The target was an HD/PDEase domain-containing protein from Secundilactobacillus similis.

Target sequence: MTHAQIAALPLTLTAQQFATCVHANQHRKGKPKMPFVTHLVAVTEWLKLWTDNDETLIAVGWLHDTVEDTETTLTDLERRFGSVIRDLVAAETENKFGHVDEVGTWRSRKLDQIARLAHEAEQEPQILYVALADKTANIQEMVTDYQQVGDTLWIRFNSSREDQHWYYQRFATLIGNSVIGHNQPDIIQPLKTALDILWR

Starting minibinder sequence: MELTEEARENLLDVLAGPGLSPAMNEYRATPAQMFNASELEKAIAIVEEEAKKDPEPNPYRDQALEILKKALEEKKKAEQ

Predicted starting complex, target first:
């Protein structure tokens, strides 16, 4: 790196580079198996659009799976990106990963995840942008897969097609009733369009 | 940040491979900076070989190639 390159990269490029490196060996489960970063690109594009290029939320979009899927720790994130980003990734990790109620059903665990997300959103409603971007990117990838392999898509899930439908509908209800849903009523539309394609 | 050889190969495939879109091309510019000139030449060769299979000019492939060639030019200057 030259002297001119010693200047700090912008926050979002630093987060992008970090996520690119730590996810480098990871792939999406599709056909073809796309590099994991393609998911992160999709997530961050939604965040750019919905939040008018909020740099913190875009960085969280890049980083949101690092603790769950890689050897990255919350301490690593705090050291590199500060406590705000560490806390937002922690909230997204806890909500998405879900604390396992070892005796609960799949649906009861998903209701717990939705309740925790709703609770976290009371103090930090911006986390809903990240959660929505992640779900929207995932369901749109499912639409693409469905168009290629049809109902074979559903074999990849531990839950039924009907359970997935129920879950995405409950998630859409959460967003529709939220502050971000009221402030931007059309924000849910890409997810709802994908819902209509997959469960028509 | 240090990458294993396997990770570098996977990321080289990202540079040369799928996801020909404006968003992926914008993304592509950042990892292109993580590679040396020799590696960038390999990625460019792969993209150029795929371009020969296109029935018509593909503006997103052309854009990807332009991004990679710009990165290569910058790396050659830095290595001097």
């Amino acid at each position: 790196m030259t002297h001119a390159q010693i200047a700090a990269l912008p926050l979002t490029l630093t987060a992008q580079q970090f996520a690119t490196c730590v996810h480098a060996n990871q792939h999406r489960k599709g056909k073809p198996k796309m590099p994991f970063v393609t998911h992160l690109v999709a997530v961050t594009e939604w965040l750019k659009l919905w939040t008018d290029n909020d740099e913190t939320l875009i960085a969280v979009g890049w980083l949101h799976d690092t603790v769950e899927d890689t050897e990255t720790t919350l301490t690593d994130l705090e050291r590199r990106f500060g406590s705000v980003i560490r806390d937002l990734v922690a909230a997204e990790t806890e909500n998405k990963f879900g604390h396992v109620d070892e005796v609960g059903t799949w649906r009861s665990r998903k209701l717990d995840q939705i309740a925790r997300l709703a609770h976290e959103a009371e103090q930090e409603p911006q986390i809903l942008y990240v959660a929505l971007a992640d779900k929207t990117a995932n369901i749109q990838e499912m639409v693409t897969d469905y168009q290629q392999v049809g109902d074979t898509l559903w074999i990849r899930f531990n839950s039924s097609r009907e359970d997935q439908h129920w879950y995405y509908q409950r998630f859409a209800t959460l967003i529709g009733n939220s502050v971000i849903g009221h402030n931007q009523p059309d924000i849910i539309q890409p997810l709802k369009t994908a819902l209509d394609i997959l469960w028509r | 940040m240090e990458l294993t050889e396997e990770a570098r190969e996977n990321l080289l495939d990202v540079l040369a491979g799928p996801g020909l879109s404006p968003a992926m091309n914008e993304y592509r510019a950042t990892p292109a900076q993580m590679f040396n000139a020799s590696e960038l030449e390999k990625a460019i060769a792969i993209v150029e070989e795929e371009a020969k299979k296109d029935p018509e000019p593909n503006p997103y492939r052309d854009q990807a190639l332009e991004i990679l060639k710009k990165a290569l030019e910058e790396k050659k200057k830095a290595e001097q």

All structures were computed rather than measured, as was every judgment of whether a mutation strengthened, weakened or preserved binding.

The first candidate carried L11N, and it was predicted to underperform the starting design. Leu11, in the binder's first helix, had rested against the target's Thr20 and Ala24. Asn11 stayed against Ala24 and made a hydrogen bond to its backbone, but no longer reached Thr20. Elsewhere, binder Val14 came away from target Pro35, the backbone of binder Ala7 lost its hydrogen bond to target Asn25, and binder Glu26 lost its salt bridge to target Lys48. An amide has to shed water to enter an interface, and the new bond probably did not repay that cost and the loss of leucine's nonpolar surface.

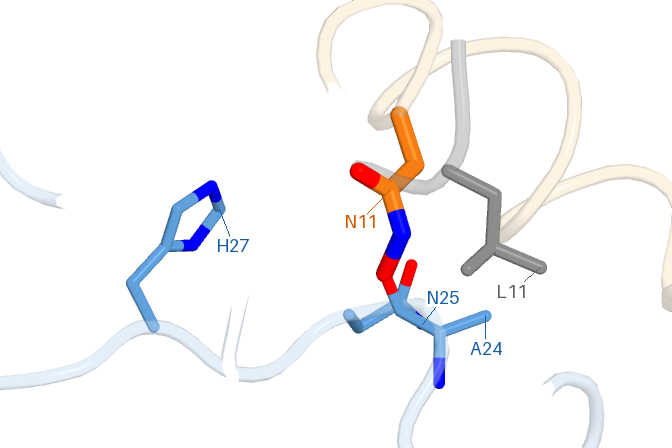
L11N near target Ala24, Asn25 and His27, with the old binder laid onto the new pose, the old side chain gray, the new one orange and the target's residues blue. The close-ups each come from a single predicted structure, whose polar contacts are dashed; the text goes by what most predictions agree on, which may be fewer bonds.

The Y27V variant was predicted to be a far weaker binder than the starting design. Tyr27, in the second helix, had lain against the target's Gln16, Val37, Val41 and Trp62 while hydrogen bonding to Thr20. With valine there, the binder could not be placed on the target with any confidence, so there were no new contacts to interpret. Valine has neither the reach of the ring nor a hydroxyl, which suggested that the tyrosine had been an anchor.

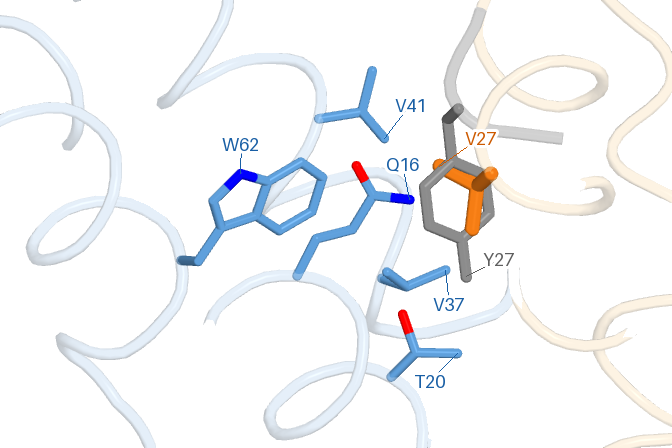
Y27V with target Gln16, Thr20, Val37, Val41 and Trp62.

In terms of predicted binding, P18E was a large step backward from the starting design. Pro18 sat in the loop between the binder's first two helices, touching the target's Met34, and the glutamate variant had no reliable docked position. Proline both restricts the backbone and offers a small nonpolar face. Glutamate could have loosened the loop, put a charge against a greasy neighbor, or both.

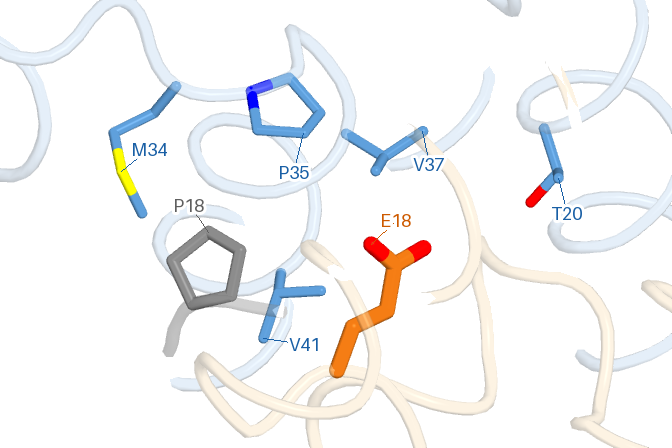
P18E, with the variant laid onto the earlier design's pose, near target Thr20, Met34, Pro35, Val37 and Val41.

With L3Q, the binder was computed to fall short of the starting design. Leu3, in the N-terminal loop, had leaned on the target's Cys21, and Gln3 still did, although a polar amide is presumably a poorer partner for that nonpolar side chain. The bond from binder Ala7 to target Asn25 and the salt bridge from binder Glu26 to target Lys48 also disappeared, though their share in the result was unclear.

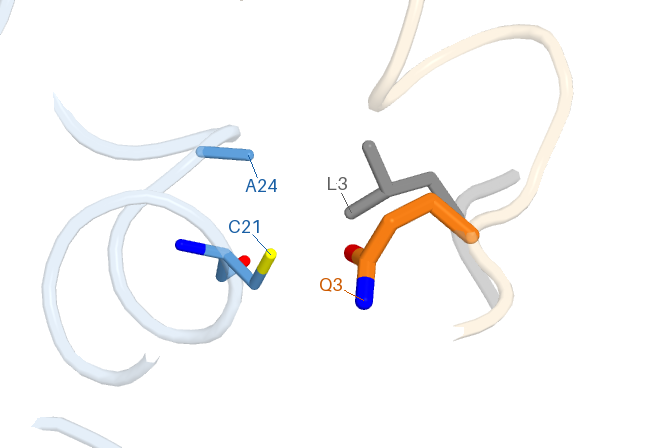
L3Q beside target Cys21 and Ala24.

The P31E variant was predicted to bind more strongly than the starting design. Pro31, in the second helix, had only grazed the target's Gln16, whereas Glu31 formed a hydrogen bond with it. That bond may have helped, and so may the removal of a proline, which cannot donate a backbone hydrogen bond within a helix. The Ala7 bond and the Glu26 salt bridge were lost here too, so the binder could evidently do without them. This candidate became the best design so far, and the next mutations were made on it.

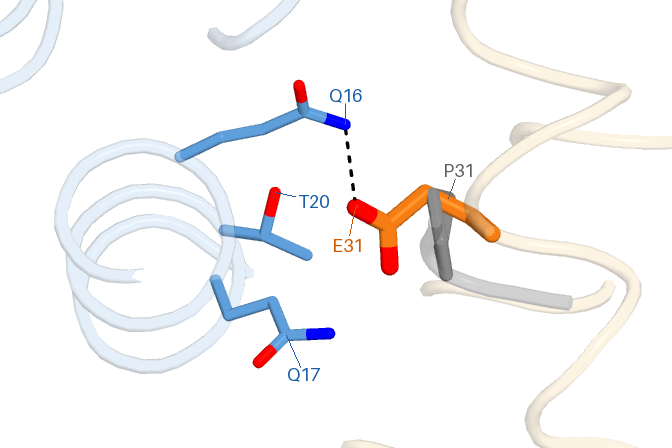
P31E with target Gln16, Gln17 and Thr20.

For modelled binding, A23I was a major setback relative to the best design so far. Ala23, early in the second helix, had sat against the target's Glu45. Ile23 touched both Glu45 and Val41, and farther along the helix binder Met34 gained a contact with target Gln17. The added contacts did not account for the drop. Possibly the branched side chain was too bulky to let the helix seat properly.

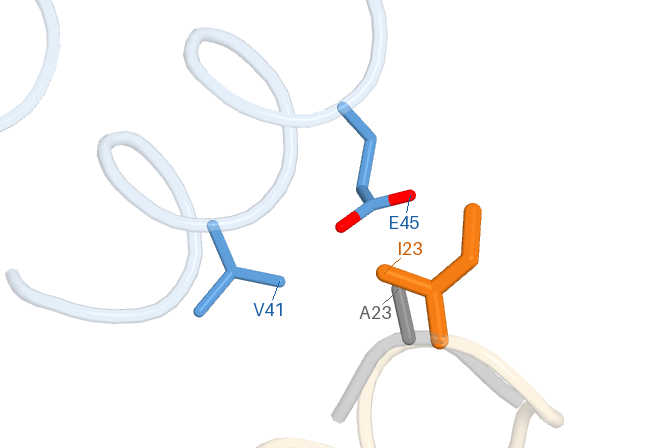
A23I against target Val41 and Glu45.

A23R was tried next, and the binder was expected to perform far worse than the best design so far. Like alanine, Arg23 lay against the target's Glu45, but it formed no salt bridge despite the opposite charge. The target's Lys48 was also nearby and may have made a positive charge less welcome. Since isoleucine and arginine differ so much in chemistry, the simplest reading was that this position had room only for something small.

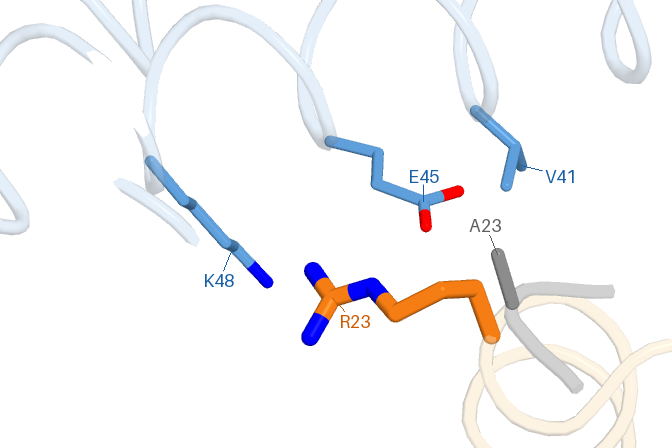
A23R near target Val41, Glu45 and Lys48.

The V14S variant was a weaker binder, by prediction, than the best design so far. In that design Val14, in the first helix, rested on the target's Pro35, and Ser14 kept the contact. The difference probably lay in its quality, because serine offered less nonpolar surface and brought a hydroxyl that found no hydrogen bond partner on the target.

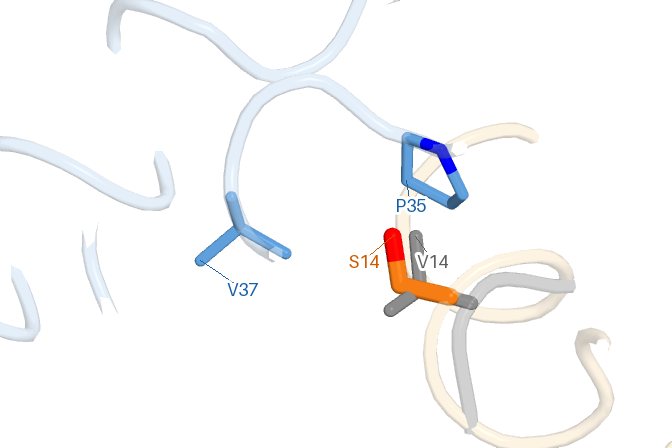
V14S beside target Pro35 and Val37.

In computed binding, E31L was an improvement over the best design so far. Leu31 gave up the glutamate's hydrogen bond to the target's Gln16 and only brushed Thr20. The gains appeared elsewhere: binder Glu6 met target Asn25, binder Pro18 reached target Pro35, and binder Glu26 recovered its salt bridge with target Lys48. The bond to Gln16 had therefore been dispensable. Glutamate and leucine both suit a helix better than proline does, and leucine may have further helped the binder settle as a whole, though its own slight contact explained little. This candidate became the best design so far, and Leu31 was carried forward.

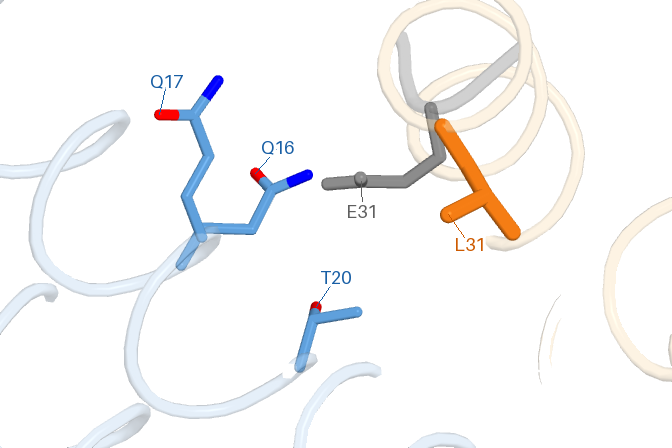
E31L with target Gln16, Gln17 and Thr20.

When M1Q was assessed, the binder was predicted to perform about like the best design so far. Met1 had lain on the target's Phe18 and Cys21, while Gln1 left them and made only a glancing contact with the target's Arg80. Chain ends are often mobile, which may be why losing this nonpolar contact cost so little. The mutation was not kept.

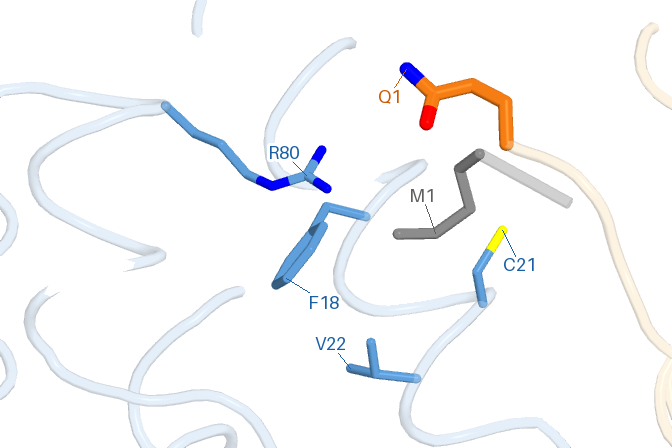
M1Q with target Phe18, Cys21, Val22 and Arg80.

The E26V variant was essentially no different in modelled binding from the best design so far. Glu26, in the second helix, had paired with the target's Lys48 but also sat close to the like charge of the target's Glu45. Val26 made no consistent contact with the target. Attraction and repulsion went together and may have roughly cancelled, so glutamate stayed.

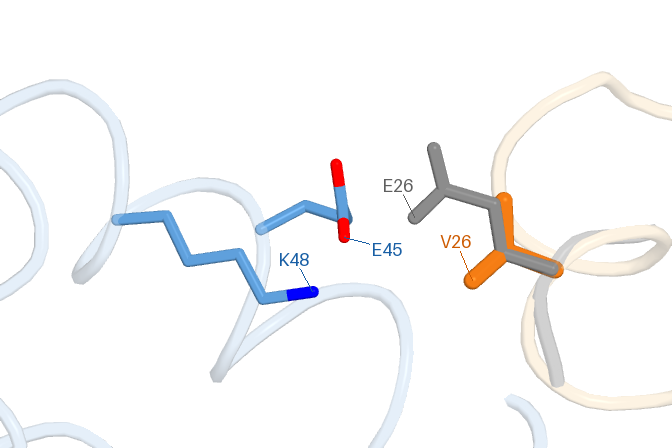
E26V near target Glu45 and Lys48.

As far as predicted binding went, G19V was neither a gain nor a loss relative to the best design so far. Gly19, in the binder's connecting loop, had scarcely met the target's Met34. Val19 settled against it, but the neighboring Pro18 lost hold of target Pro35. One nonpolar contact seemed to have been traded for another, and glycine was retained.

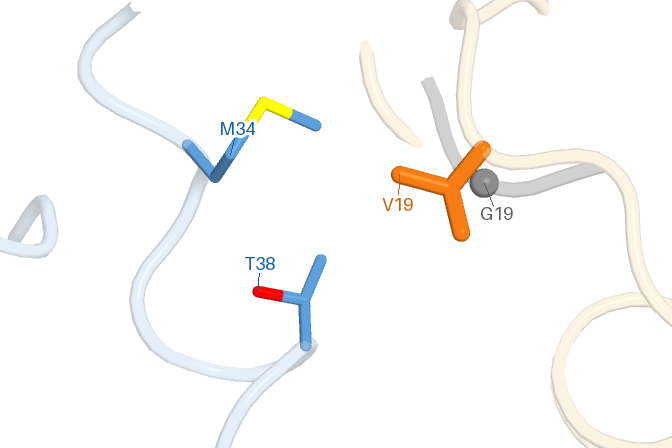
G19V with target Met34 and Thr38.

The candidate with M24W was computed to underperform the best design so far. Met24, in the second helix, had fitted against the target's Thr38 and Val41. Trp24 touched the same residues and found no new partner, while binder Pro18 again slipped off target Pro35. That slip had been tolerated with G19V, so it was unlikely to be the whole cause. A flexible methionine could probably follow this surface better than a broad, rigid indole.

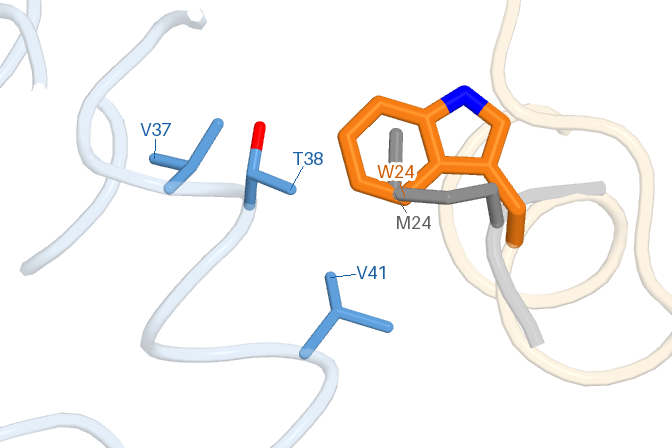
M24W against target Val37, Thr38 and Val41.

The V14I variant was predicted to bind about as well as the best design so far, in which Val14 touched the target's Pro35 and Val37. Ile14 covered the same pair. Elsewhere, binder Met34 gained a contact with target Gln17 and binder Glu6 lost its contact with target Asn25. Taken with the serine result, this suggested that the site needed nonpolar character but did not reward extra size. Valine remained in place.

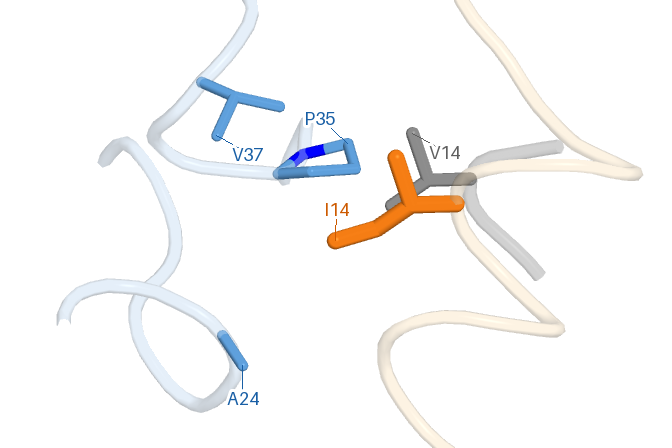
V14I with target Ala24, Pro35 and Val37.

In terms of expected binding, M34I left things about level with the best design so far. The binder's Met34, in the second helix, had only skimmed the target's Cys21, and Ile34 had no lasting contact with the target. The position apparently lay at the margin of the interface, and the mutation was not adopted.

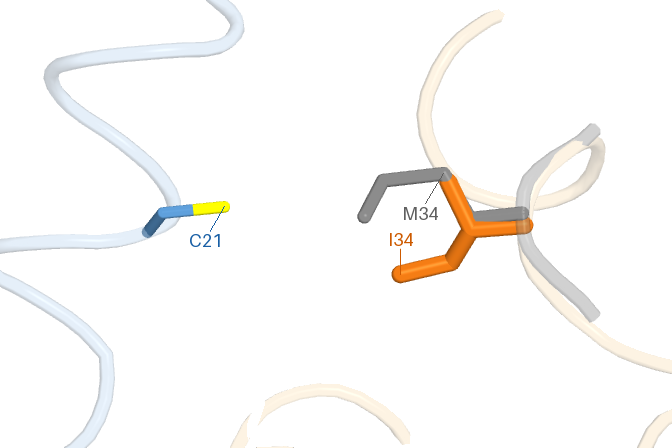
M34I on the binder, near target Cys21.

The best design overall was the E31L candidate, which differed from the start only by P31L, reached by way of glutamate. It was predicted to bind far better than the starting design, and its interface was modelled with confidence.

Final sequence: MELTEEARENLLDVLAGPGLSPAMNEYRATLAQMFNASELEKAIAIVEEEAKKDPEPNPYRDQALEILKKALEEKKKAEQ

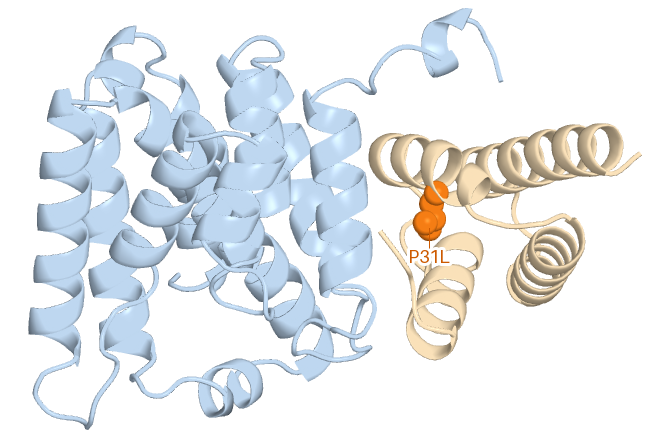
The whole final complex, with the target pale blue, the binder pale orange and the side chain that differs from the start shown as orange spheres.

The predictions favored a binder that laid well-fitted, mostly nonpolar side chains across the target's helices and the loop bearing Met34 and Pro35. On the binder's second helix, they favored Tyr27 against target Gln16, Val37, Val41 and Trp62, with a hydrogen bond to Thr20. They also preferred a small Ala23 facing target Glu45, a pliable Met24 on target Thr38 and Val41, and leucine over glutamate or proline at position 31. Toward the N-terminus, the preferred residues were Leu3 on target Cys21, Leu11 on target Thr20 and Ala24, valine or isoleucine at 14 on target Pro35 and Val37, and Pro18 on target Met34 and Pro35. Binder Asn10 and Thr30 made hydrogen bonds to target Asn25 and Gln16, respectively, but their importance was not tested. Binder positions 1, 19, 26 and 34 each tolerated the substitution tried there. The changes to avoid, by these predictions, were shrinking Tyr27, replacing Pro18 with a charge, adding bulk at 23 or 24, and putting polar side chains at 3, 11 or 14.